Engineer: A phenylalanine sits among leucines and glycines in a strikingly greasy loop of our target, a PRC-barrel domain-containing protein from Clostridium. The binder is a nanobody.

Target sequence: MEENIKRYSDMERYELINVNDGDKYGFLGNNDVVIDEDGYLKFLILSESGGKLGLFSKPSLLEVSWDSVKKIGSRTIIIDAEKRELKKIR

Starting nanobody: EVQLVESGGGLVQPGGSLTLSCAASGFTVRYYNIAWYRQAPGKKRELVAGISSESGTEYMDSVKGRFTISRDNAKNSVYLQMNSLRAEDTAVYYCAARNQRRNYLDYWGQGTLVTVSS

The two are predicted to dock like this:
């Protein structure tokens, strides 16, 4: 099996889309990724900007398991997460 | 070299209109949240308006309905259309690019002066 690798600097400009509800979370570079101490991807931290921007207050953050990432395309990262899988952490 | 350059400031009468421009070089505005701030003499800098990389917009309460922020990705620029200007809008206006995740500013402009006076 051939490994297909992506650089984070390339993926920063990929758009995050949750196909479960059609919500978009902007670009990966405006969100966050958590890795564990062994170097494996564990969580994706999504900024919930009150449905818009959140510039006048800190946005809420949603944590989702990296297992919910179903596909990394050429310019898109596809998430499939139900509301209960999006854990509000702030 | 990364730069943000504001332009379009000037003297305008109350009730008048003015368009501020924020031209970026050295980075692509499409991928950034851009905000306008203003600072009047002797006052703290305050956030006026912002536009997200997803084109969502937000405004401070006192400018809602009078100011419109927009982005032109082809020109790598952001604009602030200011209508129905009032004396209290007098300030130096700054544009800034922000990484929303970190909640701090990456780049600032030098500012452009807007004076609203009869």
């Amino acid at each position: 099996m051939e490994e297909n690798i992506k650089r984070y600097s390339d993926m920063e400009r990929y758009e995050l889309i949750n196909v479960n509800d059609g919500d978009k979370y902007g670009f990966l570079g405006n969100n966050d990724v958590v890795i564990d101490e062994d170097g494996y991807l564990k969580f994706l931290i999504l900024s919930e900007s009150g449905g818009k921007l959140g510039l006048f207050s800190k946005p809420s953050l949603l944590e989702v398991s990296w297992d919910s990432v179903k596909k990394i395309g050429s310019r898109t990262i596809i998430i499939d997460a139900e509301k209960r899988e999006l854990k509000k952490i702030r | 070299e990364v730069q943000l350059v504001e332009s379009g400031g000037g003297l305008v009468q109350p009730g008048g209109s003015l368009t501020l421009s924020c031209a970026a070089s050295g980075f692509t505005v499409r991928y950034y949240n851009i905000a306008w701030y203003r600072q009047a003499p002797g006052k703290k800098r305050e956030l006026v308006a912002g536009i997200s990389s997803e084109s969502g917009t937000e405004y401070m309460d006192s400018v809602k309905g009078r100011f419109t922020i927009s982005r032109d990705n082809a020109k790598n620029s952001v604009y602030l259309q200011m209508n129905s200007l009032r004396a209290e809008d007098t300030a130096v206006y700054y544009c800034a690019a922000r990484n929303q995740r970190r909640n701090y500013l990456d780049y600032w402009g030098q500012g452009t002066l807007v004076t609203v006076s009869s």

Analyst: Every structure here, and every gain or loss in binding, is a computational estimate rather than a measurement. Numbering runs sequentially along each chain, not by an antibody scheme. Each variant is built on the best nanobody so far, the reference.

Engineer: Does G50E with E58Y, R101S and N103I undermine the starting design's binding?

Analyst: Yes, it is predicted to. A negative charge moves within CDR2, the second binding loop, and CDR3 loses a positive one. Neither design has a reliable pose, so contacts cannot say why.

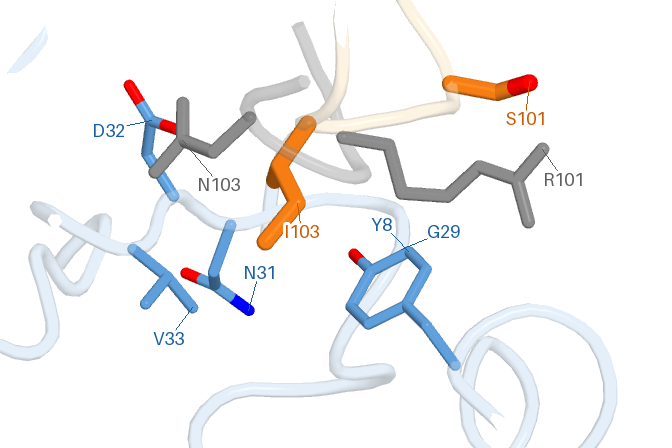
R101S and N103I near target Asn31 and Asp32, with the old binder laid onto the new pose, old side chains gray, new ones orange and target residues blue. These views use one predicted model apiece and draw its polar contacts as dashes; a bond that most other predictions lack is treated as absent in the text.

Engineer: Tell me whether Y31M with Q100R leaves binding better or worse.

Analyst: Worse, by prediction. CDR1 trades an aromatic ring for a flexible chain and CDR3 gains a positive charge, but their placement is uncertain.

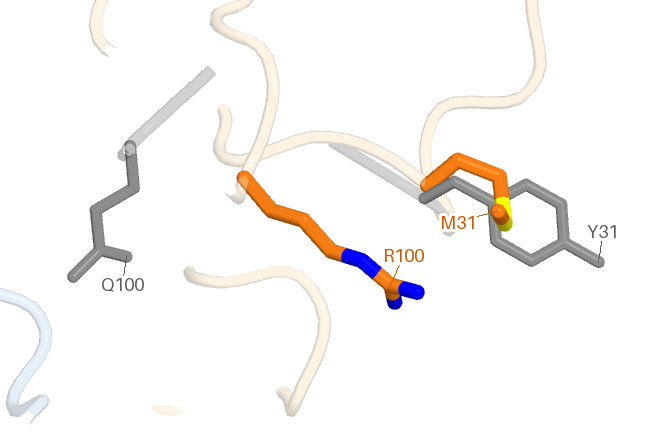
Q100R and Y31M, with the old binder laid onto the new pose and no target residue close enough to draw.

Engineer: What happens when the binder carries R30W and Y59F?

Analyst: Predicted binding probably deteriorates. CDR1 swaps a charge for a large ring and CDR2 loses a hydroxyl, yet the greasier surface finds no clear docking position.

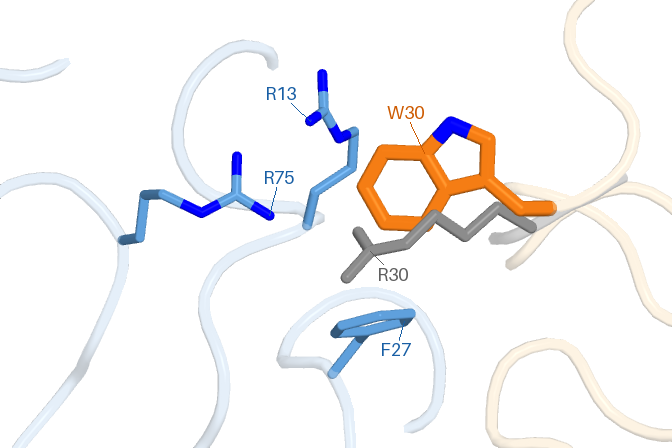
R30W beside target Arg13, Phe27 and Arg75.

Engineer: What happens to binding in the S52N, R98N variant?

Analyst: It likely goes down in the model. Amides replace a CDR2 hydroxyl and a CDR3 charge, with no dependable contacts to interpret.

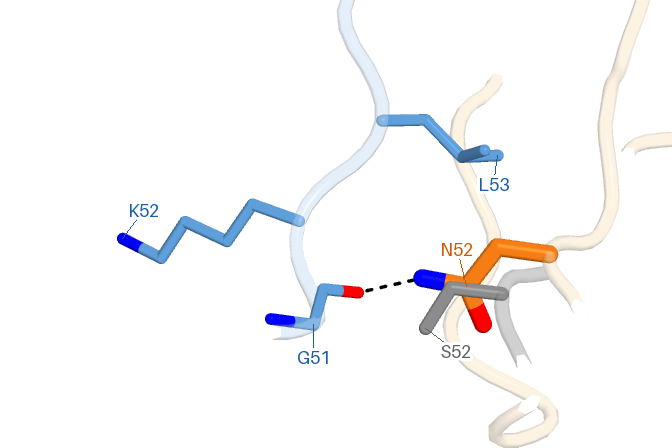
S52N near target Gly51, Lys52 and Leu53.

Engineer: Would you expect Y31M, E54Y and Q100R to loosen the hold?

Analyst: Yes, I expect it to loosen. Exchanging a CDR2 acid for tyrosine does not rescue the pair tried earlier, and the pose stays unresolved.

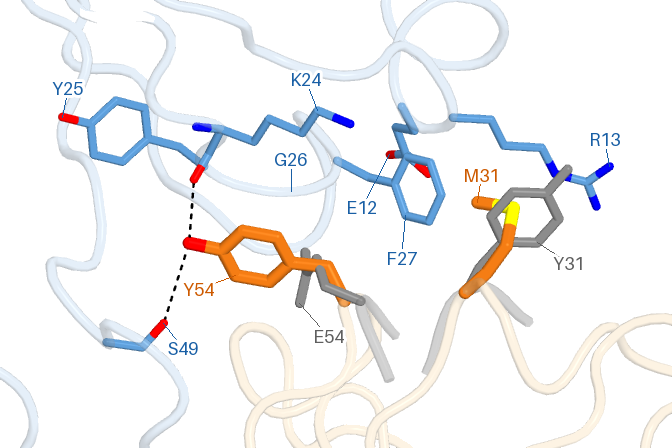
E54Y and Y31M with target Arg13, Lys24 and Phe27.

Engineer: Could you estimate whether E58Y with Q100A strengthens, weakens or preserves binding?

Analyst: Weakens, by this estimate. CDR2 loses a carboxylate and CDR3 an amide, both able to form hydrogen bonds, though I cannot assign them partners.

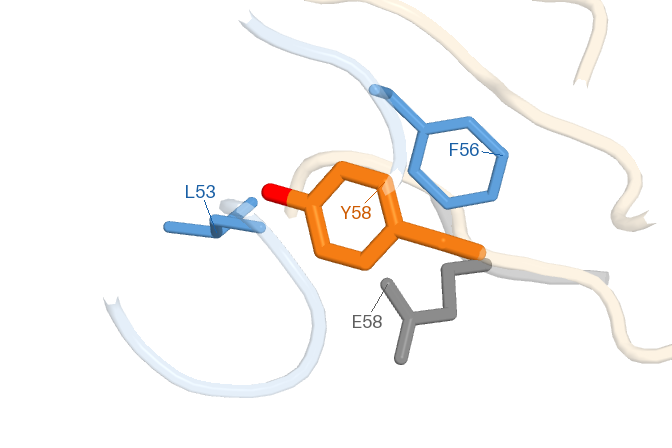
E58Y near target Leu53 and Phe56, with the old binder laid onto the new pose.

Engineer: Does Y31M with N33I and S53V undermine the reference?

Analyst: Yes, computed binding falls. Three polar groups in CDR1 and CDR2 give way to hydrophobic ones without producing a convincing pose.

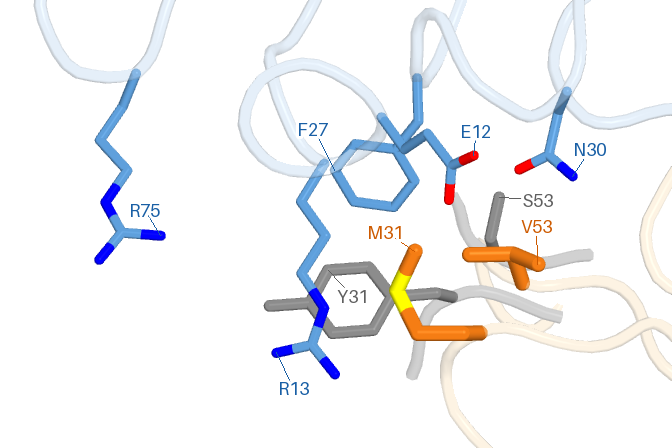
Y31M and S53V with target Arg13, Phe27 and Asn30.

Engineer: Is binding better or worse with I34V, G50A, E54R and E58Q?

Analyst: Worse, as modelled. A CDR1 side chain shrinks, while CDR2 gains a methyl group and becomes much more positive. How it would meet the target is unclear.

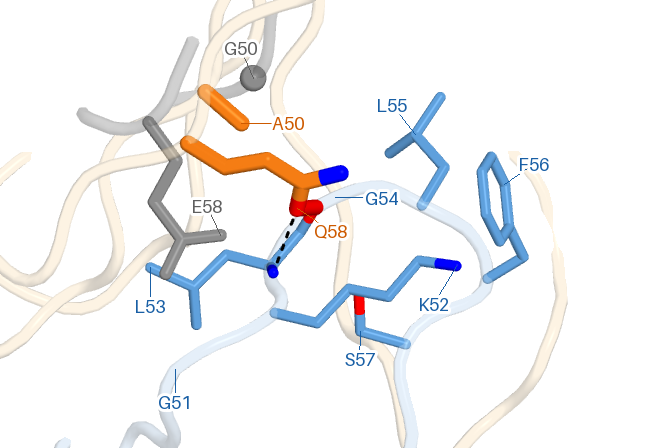
E58Q and G50A beside the target stretch from Gly51 to Ser57.

Engineer: What happens when the binder carries just Y31M and S53V?

Analyst: Modelled binding probably deteriorates. There is still no trustworthy pose, but this pair loses even with the binder's Asn33 retained.

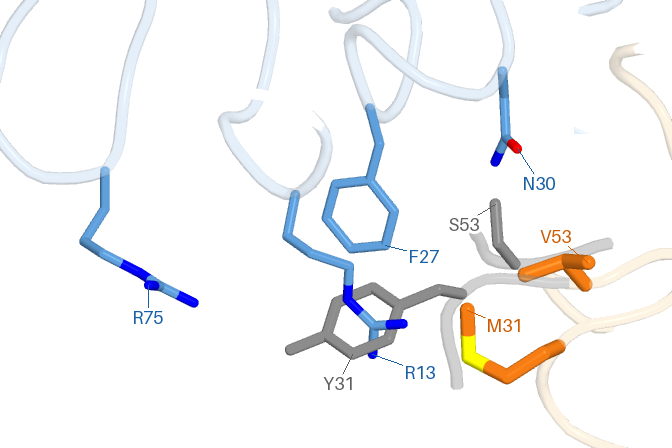
Y31M and S53V near target Arg13 and Phe27.

Engineer: What happens in the S53V, R98Q variant?

Analyst: Predicted binding likely goes down. The CDR2 valine now accompanies a lost CDR3 charge, and their contacts are unknown.

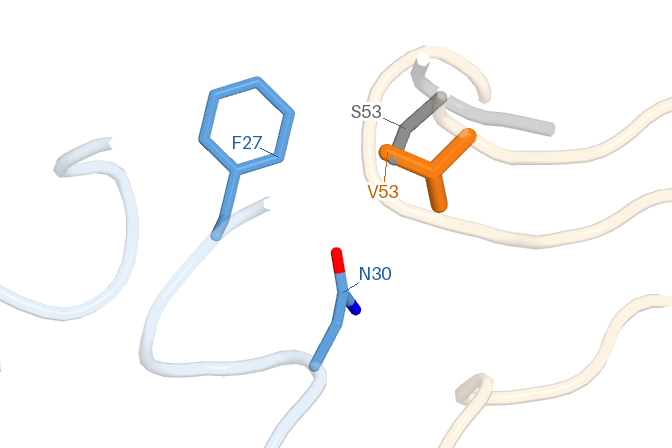
S53V with target Phe27 and Asn30.

Engineer: Would you expect Y31M, N33I and R101A to loosen the hold?

Analyst: Yes, it loosens in the prediction. CDR1 becomes less polar and CDR3 loses a long, charged side chain, again without a settled pose. The starting design remains the reference.

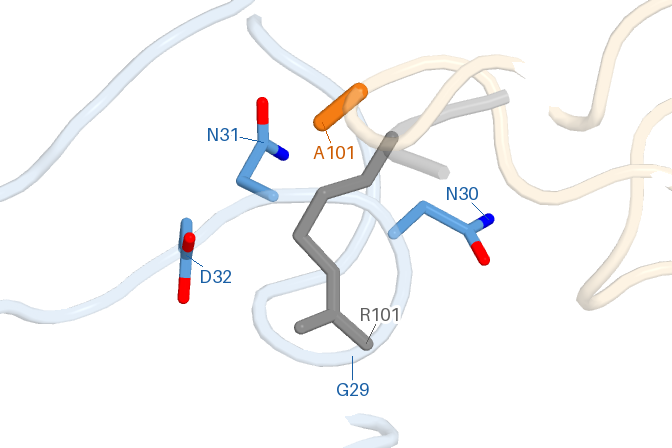
R101A near target Gly29, Asn30, Asn31 and Asp32.

Engineer: What is your best estimate for S53V, E54Y and N99R: do they strengthen, weaken or preserve binding?

Analyst: They strengthen it, by this estimate, and a credible pose emerges. In CDR2, Val53 rests against target Phe27. The binder's Tyr54 lies along target Glu15, Lys24, Gly26, Gly50 and Gly51, hydrogen bonding to Glu15 and the Gly26 backbone. Tyrosine plausibly suits that acidic neighbor better than glutamate does. In CDR3, Arg99 only grazes target Glu12, Gly29 and Asn30.

Both CDR2 replacements also appear in losing variants, and N99R is never tried alone, so the credit belongs to the combination. All three carry forward.

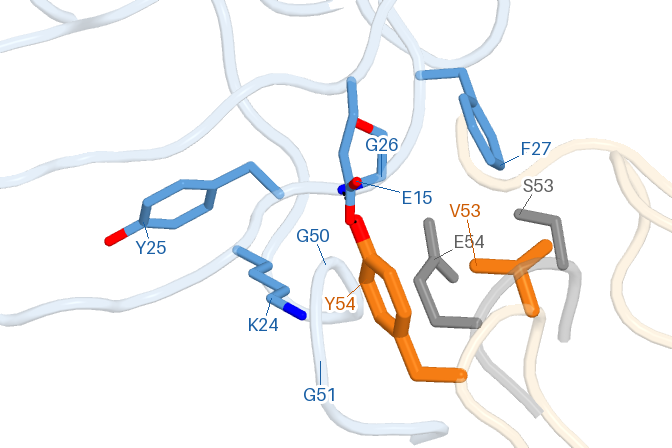
E54Y and S53V with target Glu15, Lys24, Gly26 and Phe27.

Engineer: Does Q100R with R101I undermine what this reference does well?

Analyst: No, it is predicted to build on it. At binder position 100, arginine keeps glutamine's contact with target Asn30 and exchanges a hydrogen bond to Ser47 for one to the Asn31 backbone. Position 101 gives up its contacts with target Gly29, Asn30 and Asn31, and the isoleucine settles against Leu53 and Leu55, a plausible hydrophobic match. The binder's Arg99 also gains a backbone hydrogen bond to target Asn30, and its Arg102 meets target Leu61. Both replacements stay.

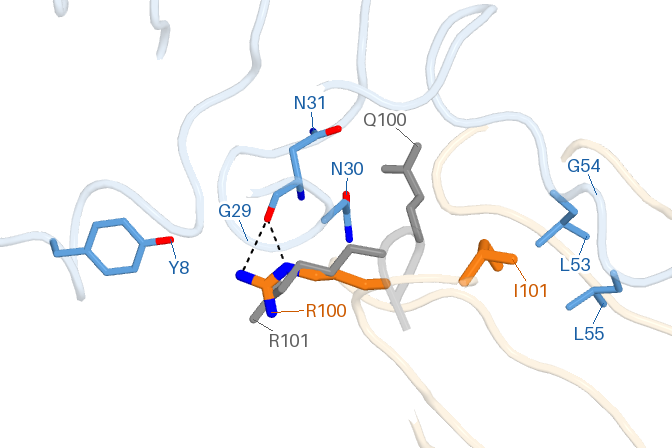
Q100R and R101I with target Asn30, Asn31, Leu53 and Leu55.

Engineer: Tell me whether T28W with A35Y leaves binding better or worse.

Analyst: Far worse, by prediction. In CDR1, Trp28 merely brushes target Arg13, as threonine does. Tyr35 presses on target Leu55, which alanine hardly reaches. The binder's Ser52 and Glu58 gain contacts, but its Ile101 loses target Leu53. The added bulk may disturb the fit around that loop, though neither replacement is tested alone.

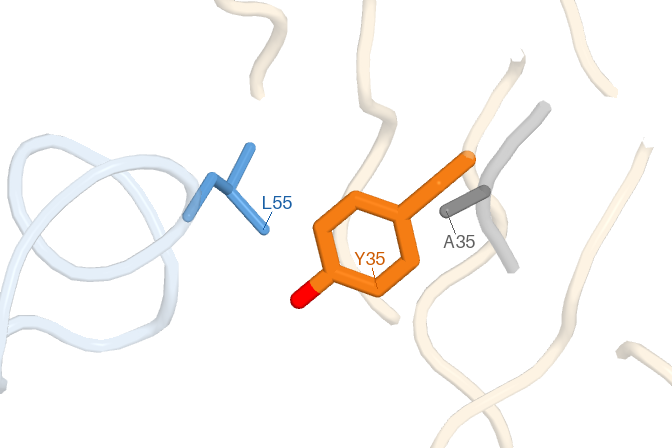
A35Y beside target Leu55.

Engineer: What happens when the binder carries Y31M, G56N and R102Y?

Analyst: Predicted binding probably deteriorates, and sharply. Met31 keeps tyrosine's contacts with target Arg13, Phe27 and Asn30, and CDR2's Asn56, like the glycine, only skims the target. In CDR3, Tyr102 removes a positive charge near target Lys58, retains contact with Leu61 and hydrogen bonds to Asp32. The binder's Ile101 gains other contacts but loses target Leu53, and its Arg100 loses packing against target Asn30. These mixed changes do not readily explain so large a drop.

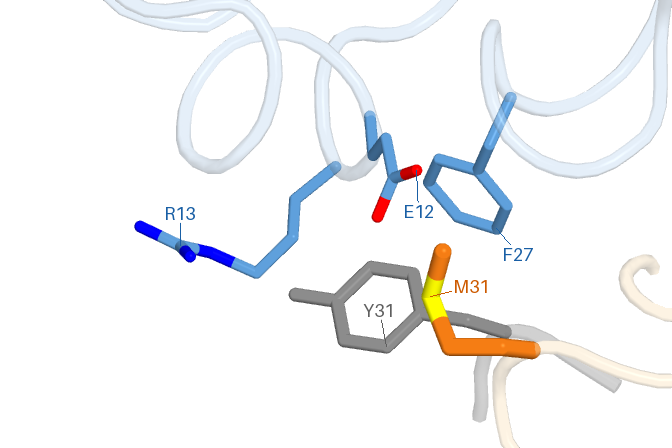
Y31M with target Glu12, Arg13 and Phe27.

Engineer: What happens in the Y31S, Y54W, Y59N, R100Q variant?

Analyst: Computed binding likely goes far down, and the pose becomes unreliable. Serine removes the ring lying against target Arg13 and Phe27, while tryptophan lacks the hydroxyl suited to target Glu15. Also gone are the arginine bonded to target Asn31 and a tyrosine lightly touching target Phe56. Any of these could contribute.

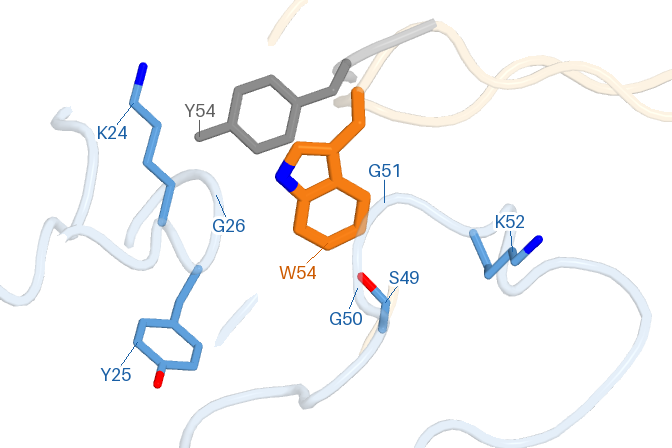
Y54W near target Lys24, Gly26 and Gly51.

Engineer: Would you expect N33I, G56N, R102Y and N103D to loosen the hold?

Analyst: No, the modelled hold tightens. The binder's Asn56 now rests on target Gly51, whereas glycine only grazes Leu53. Its Tyr102 keeps arginine's contact with target Leu61 without the like charge near Lys58, which may ease repulsion. Its Ile33 touches target Leu53 less than asparagine does, position 103 has no steady partner either way, and Ile101 adds target Gly54. All four enter the reference.

Since G56N and R102Y lose badly alongside Y31M, suspicion falls on that methionine, although N33I and N103D could also make the difference.

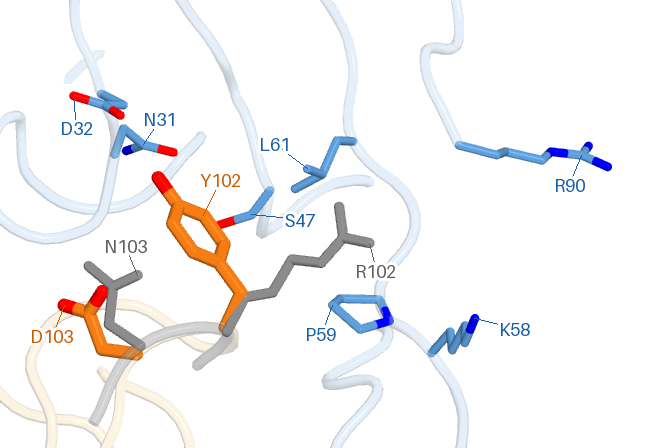
R102Y and N103D with target Asp32, Lys58 and Leu61.

Engineer: Could you estimate whether G50L with Y59F strengthens, weakens or preserves binding?

Analyst: Weakens it greatly, by this estimate, leaving no dependable pose. In the reference, these CDR2 positions make only glancing contact: Gly50 with target Leu53 and Leu55, Tyr59 with target Phe56. Position 50 may lack room for a side chain, since variants with glutamate or alanine there also lose, but the missing tyrosine hydroxyl could matter too.

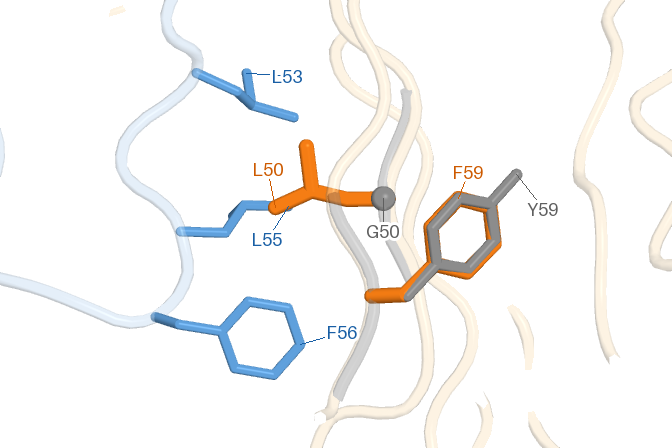
G50L and Y59F near target Leu53, Leu55 and Phe56, with the variant laid onto the earlier design's pose.

Engineer: Does R30M with E58Y and R100K undermine the reference?

Analyst: Yes, severely in the prediction, and the pose shifts. The binder's Glu58 hydrogen bonds to the target backbone from Leu53 through Phe56. Tyrosine keeps only the packing against Phe56, presumably because it cannot gather backbone NH groups as a carboxylate can. The binder's Lys100 still bonds to target Asn31 but moves its packing to Gly29, and position 30 scarcely touches target Phe27 either way. Despite some new contacts, the binder's Met60 loses target Phe56, and its Ile101 loses target Leu53 and Gly54.

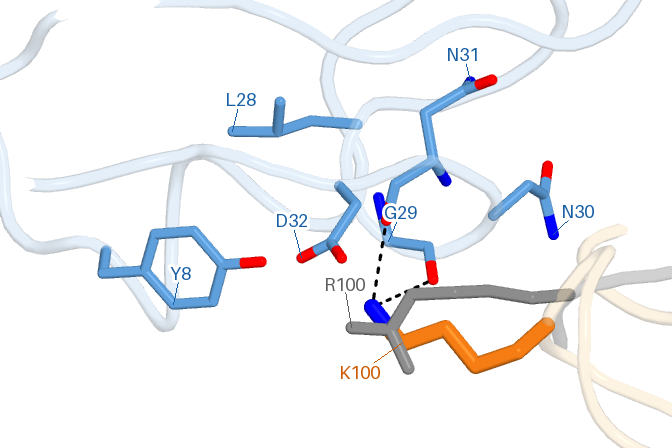
R100K with target Gly29, Asn30 and Asn31.

Engineer: Which design comes out best overall?

Analyst: The one carrying N33I, S53V, E54Y, G56N, N99R, Q100R, R101I, R102Y and N103D. It is predicted to bind far better than the start, with moderate confidence in its interface.

Final sequence: EVQLVESGGGLVQPGGSLTLSCAASGFTVRYYIIAWYRQAPGKKRELVAGISVYSNTEYMDSVKGRFTISRDNAKNSVYLQMNSLRAEDTAVYYCAARRRIYDYLDYWGQGTLVTVSS

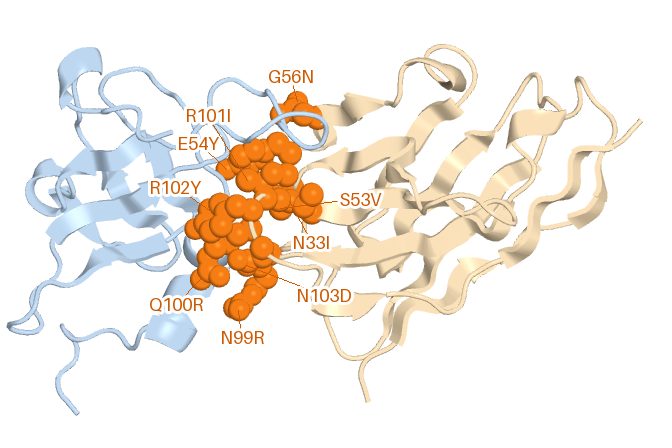
The whole final complex, with the target pale blue, the binder pale orange and side chains that differ from the start as orange spheres.

Engineer: So what does this target want from a binder?

Analyst: At the target's Leu53 to Phe56 loop, the predictions favor hydrophobic side chains, supplied by the binder's Ile101 and framework Leu47 and Met60, plus a carboxylate at 58 to hold the loop's backbone. Around target Phe27, they favor an aromatic ring at binder position 31 and a small hydrophobic residue at 53, with a tyrosine at 54 bonding to target Glu15 and Gly26. In CDR3, they favor Arg99 for a salt bridge to target Glu12, Arg100 against target Asn30 and Asn31, and an uncharged ring at 102 against target Leu61.

Because replacements always come in groups, these individual roles are inferences. With that caution, the predictions favor keeping the binder's Tyr31, Tyr54 and Glu58, and avoiding extra bulk at its positions 35 and 50.